# Recognition of a DUF1876 protein by a minibinder

The target is a DUF1876 domain-containing protein, and the sequence used here may be one domain of it.

Target sequence: MAMKALLEWHIDLGFQEIGHRDTRTAVSLRLPDNTELHAEGHARKHPDDPRQTQVGEELAAARALNELARQLLAKAADDIEHATHIPAHPTM

Its site combines a β-strand, running from L6 to E17, with a largely nonpolar helical face that includes L65, A69, L72 and L73. The starting binder, of 75 residues, pairs its second strand with the target's strand and lays its third helix alongside.

Starting design: NDDEENVIRMTVEEEELPGGDRRITITIRGPEDALRRAAERASPLAPGDMSPLAAVVYIFVVGALAVALSRRRRS

All structures and binding outcomes here are computed, not measured. Each step mutates the current lead, the best design so far, and is compared with it. Residues belong to the binder unless assigned to the target.

## 1. V7L, T25H, L53D and L69A

Strand residue T25 hydrogen-bonds to target D12. In the third helix, L53 rests on target W9 and L69 on target E58, while V7, in the first helix, has no stable contact.

The variant is predicted to be the stronger binder and becomes the current lead. H25 keeps the hydrogen bond, whereas D53 and A69 only graze the target. Removing a leucine from beside a charged glutamate may help, but no mutation can be credited individually.

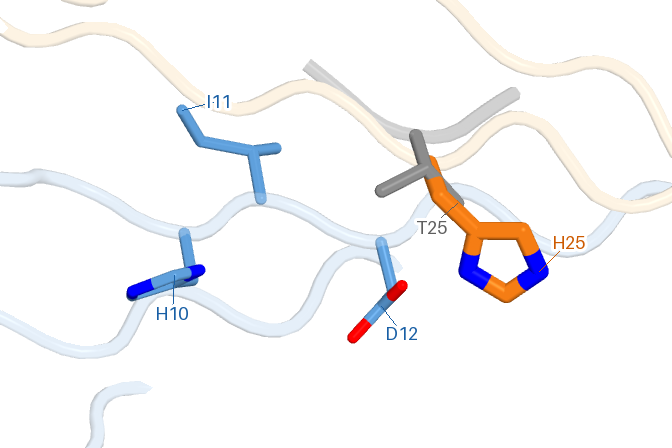
T25H beside target H10, I11 and D12, with the old side chain gray, the new one orange and target residues blue. Here and below, any dashes link polar atoms that lie close in one sampled model; only those that persist from model to model count as bonds in the text.

## 2. A38K and S75Q

Neither A38, in the second helix, nor the terminal S75 holds a contact with the target.

The modelled grip is hardly tighter or looser than before, and the current lead stands. Both new side chains also stay clear of the target, which probably explains the indifference.

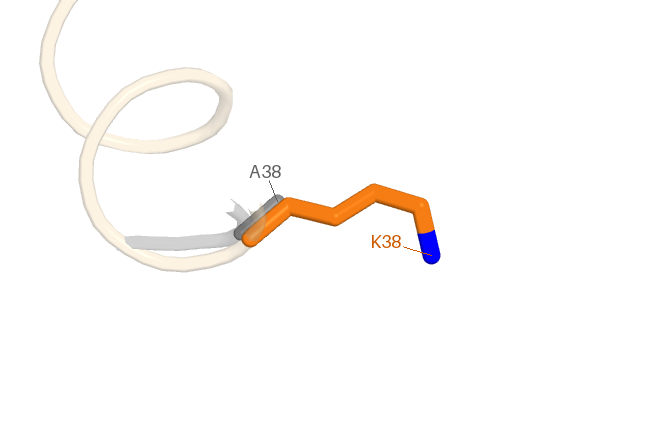
A38K, with no target residue near enough to draw.

## 3. I26V, D33S, Y58W and R72Y

Strand residue I26 lies against target I11 and L13, and D33, in the second helix, brushes target K4. In the third helix, Y58 meets target L65 and R72 forms a salt bridge with target E57.

Predicted affinity decreases, so the variant is set aside. V26 keeps its backbone pairing but no longer reaches target L13, S33 makes no contact, and W58 shifts to target A69. Uncharged Y72 cannot sustain the salt bridge, one plausible cost among several.

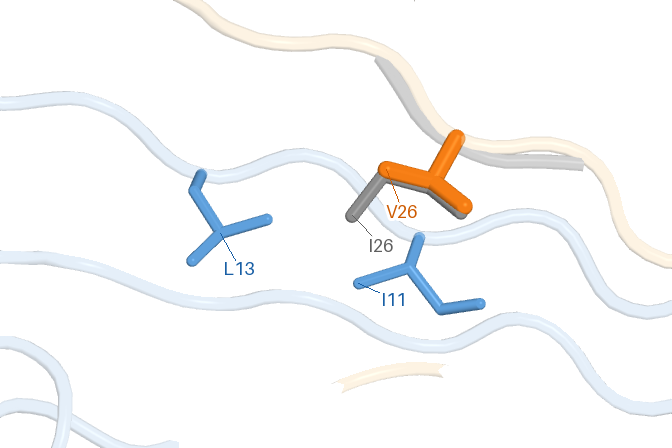
I26V with target I11 and L13.

## 4. R22E, P31H, L35E and V61T

On the strand, R22 pairs with the backbone of target F15, leans on its side chain and bridges to target E57, while P31 touches target L6. Helical L35 meets target W9, and V61 sits among target I11, L13 and L65.

With these mutations, the target is predicted to be engaged worse than by the current lead, which is retained. The pose is too uncertain to assign contacts. Possibly E22 repels target E57, or polar groups at 35 and 61 suit their nonpolar surroundings poorly.

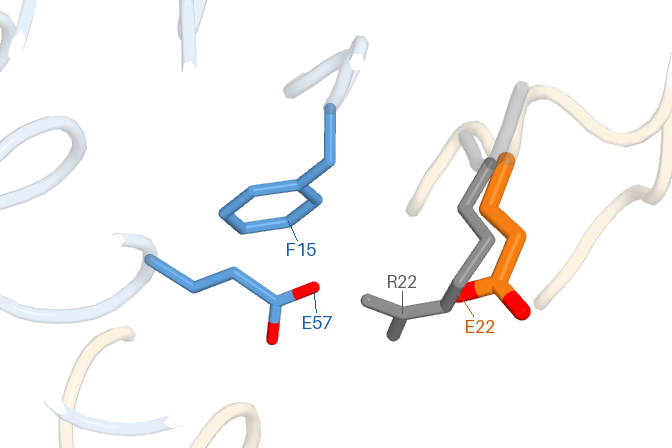
R22E with target F15 and E57.

## 5. S51T and V56L

Loop residue S51 only skims target L72 and L73. V56, in the third helix, has no lasting contact.

Binding appears enhanced in the model, and this variant becomes the current lead. T51 now settles against target L73 and L56 reaches target W9, as does D53. Each mutation adds one carbon, apparently enough to reach a nearby hydrophobic surface, although their contributions cannot be separated.

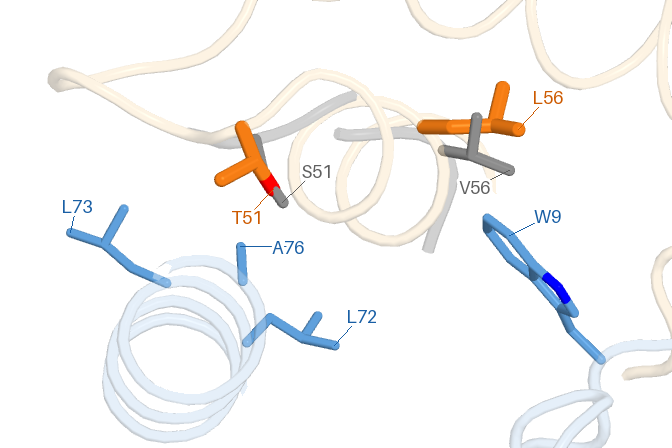
S51T and V56L with target W9, L72, L73 and A76.

## 6. I24M, G30K, A54I and L56I

I24 and G30 form backbone hydrogen bonds with target L13 and L7, respectively, and I24 also covers target L13 and F15. In the third helix, A54 touches target L72 and L56 touches target W9.

This is predicted to be a far weaker binder and is discarded. No reliable pose emerges. Larger residues at 30 and 54 might crowd the interface, but the cause remains open.

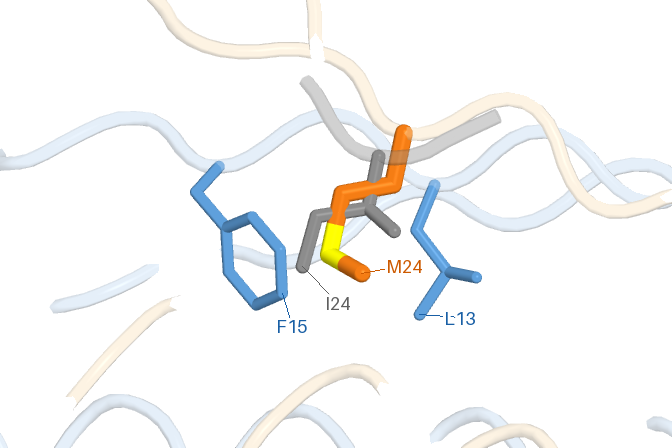
I24M with target L13 and F15.

## 7. Y58R and R72I

Both positions lie in the third helix, where Y58 rests on target L65 and R72 pairs with target E57.

The computed grip is looser than before, and neither mutation is kept. R58 and I72 both lack stable contacts, and M50, T51 and D53 lose theirs, although F60 gains one with target W9. Giving up aromatic packing and a salt bridge together probably weakens the helix's hold.

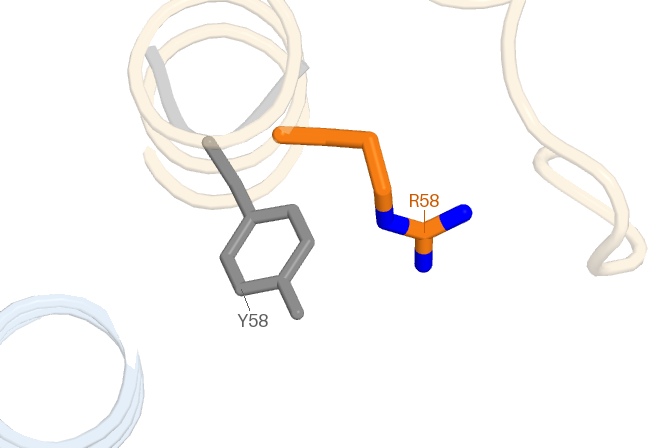
Y58R, with the old binder laid onto the new pose and no target residue near enough to draw.

## 8. V62T and S70E

V62 and S70 belong to the third helix, but neither engages the target.

Predicted affinity increases, making this the current lead. T62 and E70 likewise make no stable contact, so the interface offers no explanation for the gain.

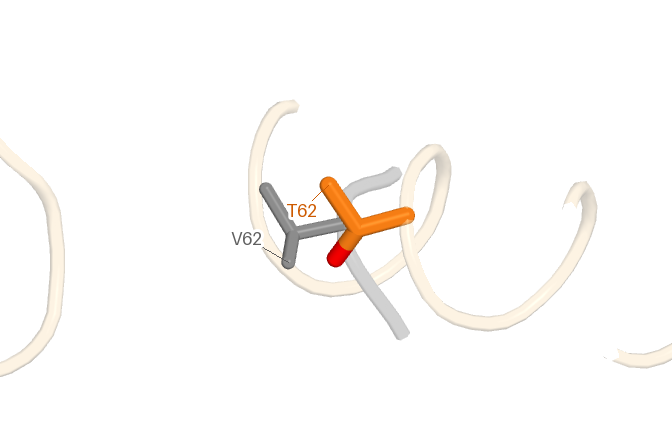
V62T, with no target residue within drawing range.

## 9. I24K and L35I

I24 pairs with the backbone of target L13 and lies against target F15. L35, in the second helix, touches target L7.

The modelled variant engages the target far worse than the current lead and is dropped. K24 keeps the backbone bond and touches both target L13 and F15, I35 moves to target W9, and D21 leaves target Q16. These shifts hardly explain so large a decline, though placing a charge beside nonpolar side chains may be costly.

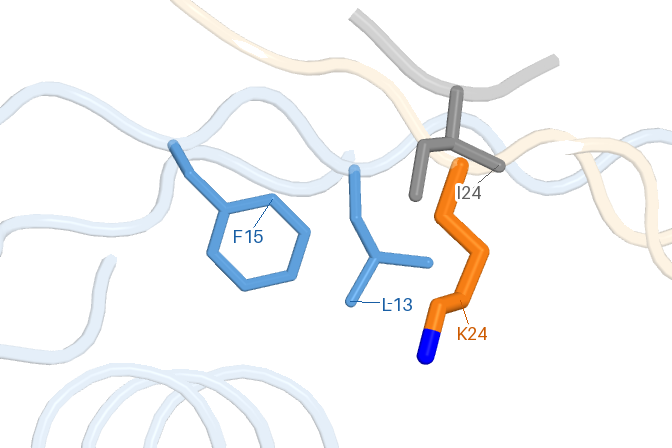
I24K with target L13 and F15.

## 10. I26A and Y58R

Strand residue I26 contacts target I11 and L13, and helical Y58 contacts target L65.

Predicted binding appears diminished, and the current lead is unchanged. A26 retains only its backbone bond and R58 again finds no partner, although T27 gains a hydrogen bond to target H10 and I28 reaches target I11. Lost hydrophobic packing is the likely cost.

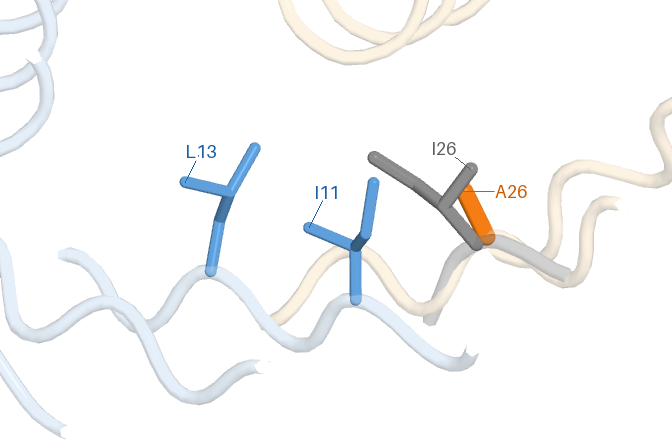
I26A with target I11 and L13.

## 11. D21P, H25Y, I26F and I28L

All four positions lie on the pairing strand. D21 touches target Q16 and H25 hydrogen-bonds to target D12. I26 and I28 pair with the backbone of target I11 and W9, and I26 also packs against target I11 and L13.

The variant is expected to be much the weaker binder and is not kept. F26 and L28 preserve the pairing and pack against the target, but P21 only grazes target F15 and Y25 touches target D12 without the hydrogen bond. R23 gains a salt bridge to target D12 while R29 loses one to target E8. Introducing proline and removing two β-branched residues may strain the strand, which contacts alone would not reveal.

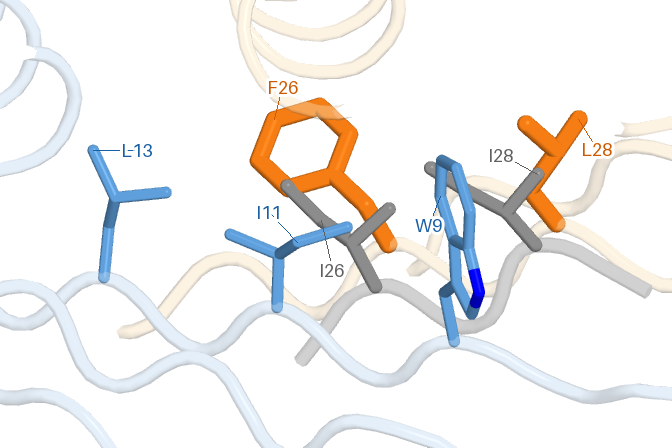
I26F and I28L with target W9, I11 and L13.

## 12. R29N and G30D

Near the strand's end, R29 forms a salt bridge with target E8, and G30 pairs with the backbone of target L7.

The predicted grip is far looser, and the current lead stays. The complex cannot be placed with confidence. Removing a positive charge and adding a negative one near target E8 may be unfavorable. Alternatively, position 30 may need glycine's small size, which would also fit step 6.

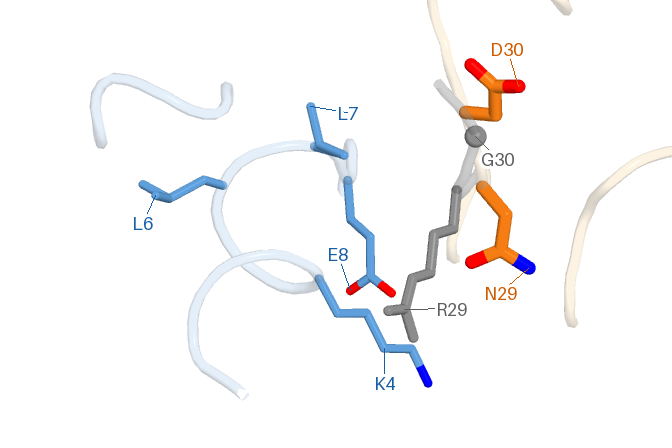
R29N and G30D with target K4, L6, L7 and E8.

## 13. I26L, I28D, V57F and R72F

I26 and I28 pair with target I11 and W9. In the third helix, V57 nestles against target W9 and L29, and R72 bridges to target E57.

Computed affinity decreases sharply, and the variant is rejected. Without a trustworthy pose, any explanation is tentative: D28 brings charge to a hydrophobic strand face, F57 may be too bulky, and F72 cannot form a salt bridge.

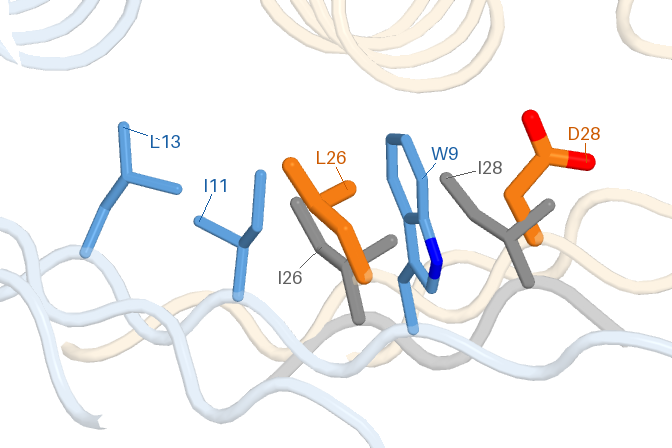
I26L and I28D with target W9, I11 and L13.

## 14. D3E and G63R

D3, in the first helix, and G63, in the third, have no persistent target contacts.

With these mutations, the target is predicted to be engaged better, and the variant becomes the current lead. Neither new residue makes a stable contact, but binder L65 takes over from I26 in touching target L13. Replacing glycine may steady the helix, an indirect effect that the contacts cannot confirm.

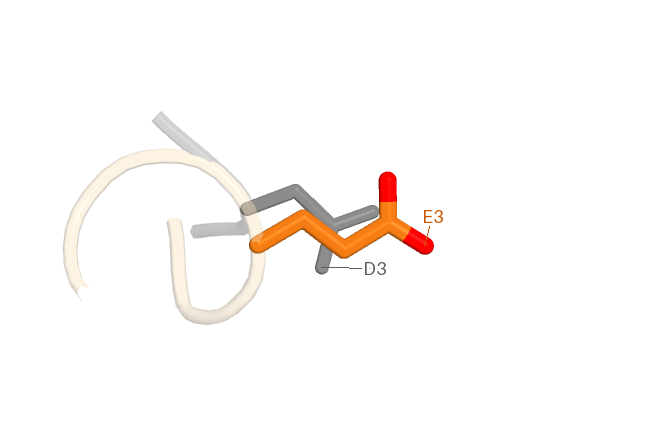
D3E, with no target residue close enough to show.

## 15. I24V and G48Q

I24 pairs with target L13 and leans on target F15, while loop residue G48 makes no contact.

Modelled binding appears essentially unaffected, so the current lead is retained. V24 keeps the backbone bond but loses target F15, binder L65 loses target L13, and Q48 stays clear. Valine, nonpolar and β-branched like isoleucine, may preserve the strand better than the methionine or lysine tried earlier, although those came with different companions.

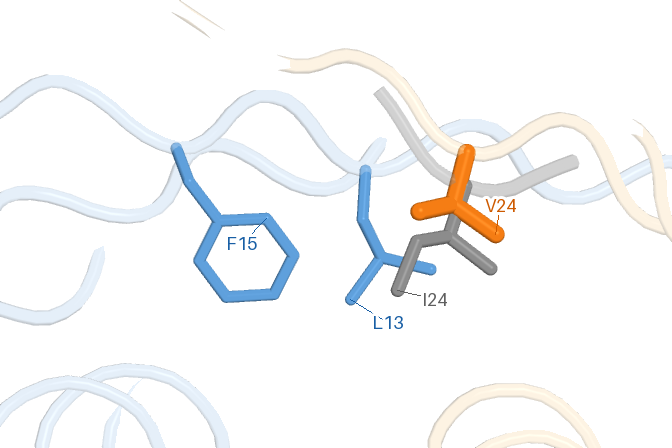
I24V with target L13 and F15.

## 16. M50L and V57A

Loop residue M50 touches target A69. Helical V57 fits among target W9, I11 and L29.

The variant is predicted to be a far weaker binder and is not adopted. L50 still meets target A69, but A57 retains only target W9. Alanine probably underfills this hydrophobic pocket, just as phenylalanine may have overfilled it in step 13.

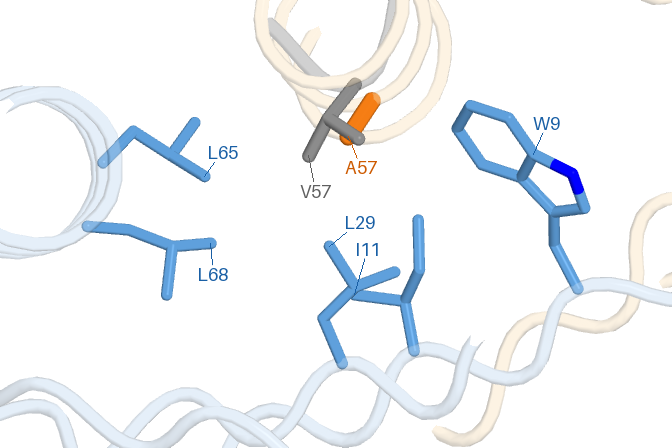
V57A with target W9, I11, L29, L65 and L68.

## What the target wants from a binder

The best design overall comes from step 14 and is predicted, with a confident interface, to bind far better than the start. It carries D3E, V7L, T25H, S51T, L53D, V56L, V62T, L69A, S70E and G63R.

Final design: NDEEENLIRMTVEEEELPGGDRRIHITIRGPEDALRRAAERASPLAPGDMTPDAALVYIFVTRALAVAAERRRRS

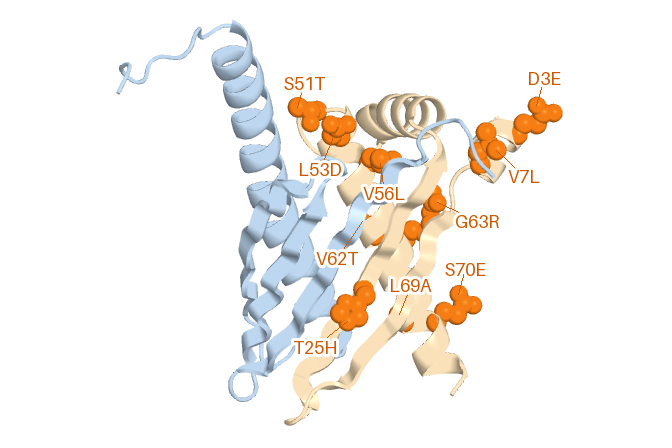
The final complex, with the target pale blue, the binder pale orange and side chains that differ from the start as orange spheres.

The predictions favor a strand that pairs through positions 22, 24, 26, 28 and 30 with target F15, L13, I11, W9 and L7. They favor nonpolar, β-branched residues at 24, 26 and 28, and glycine at 30. Along the third helix, L56, V57, Y58, V61 and L65 supply hydrophobic cover for target W9, I11, L13, F15, L29 and L65, with valine's size apparently suiting 57. Loop residues M50 and T51 extend this cover to target A69 and L73.

Around that core, the favored design answers acidic groups: R22 and R72 pair with target E57, R29 pairs with target E8, and H25 hydrogen-bonds to target D12.

The predictions argue against putting charge into the nonpolar core, shrinking 26 or 57, replacing Y58 or G30, and removing those arginines. Because mutations always came in groups, these preferences are inferences rather than isolated effects.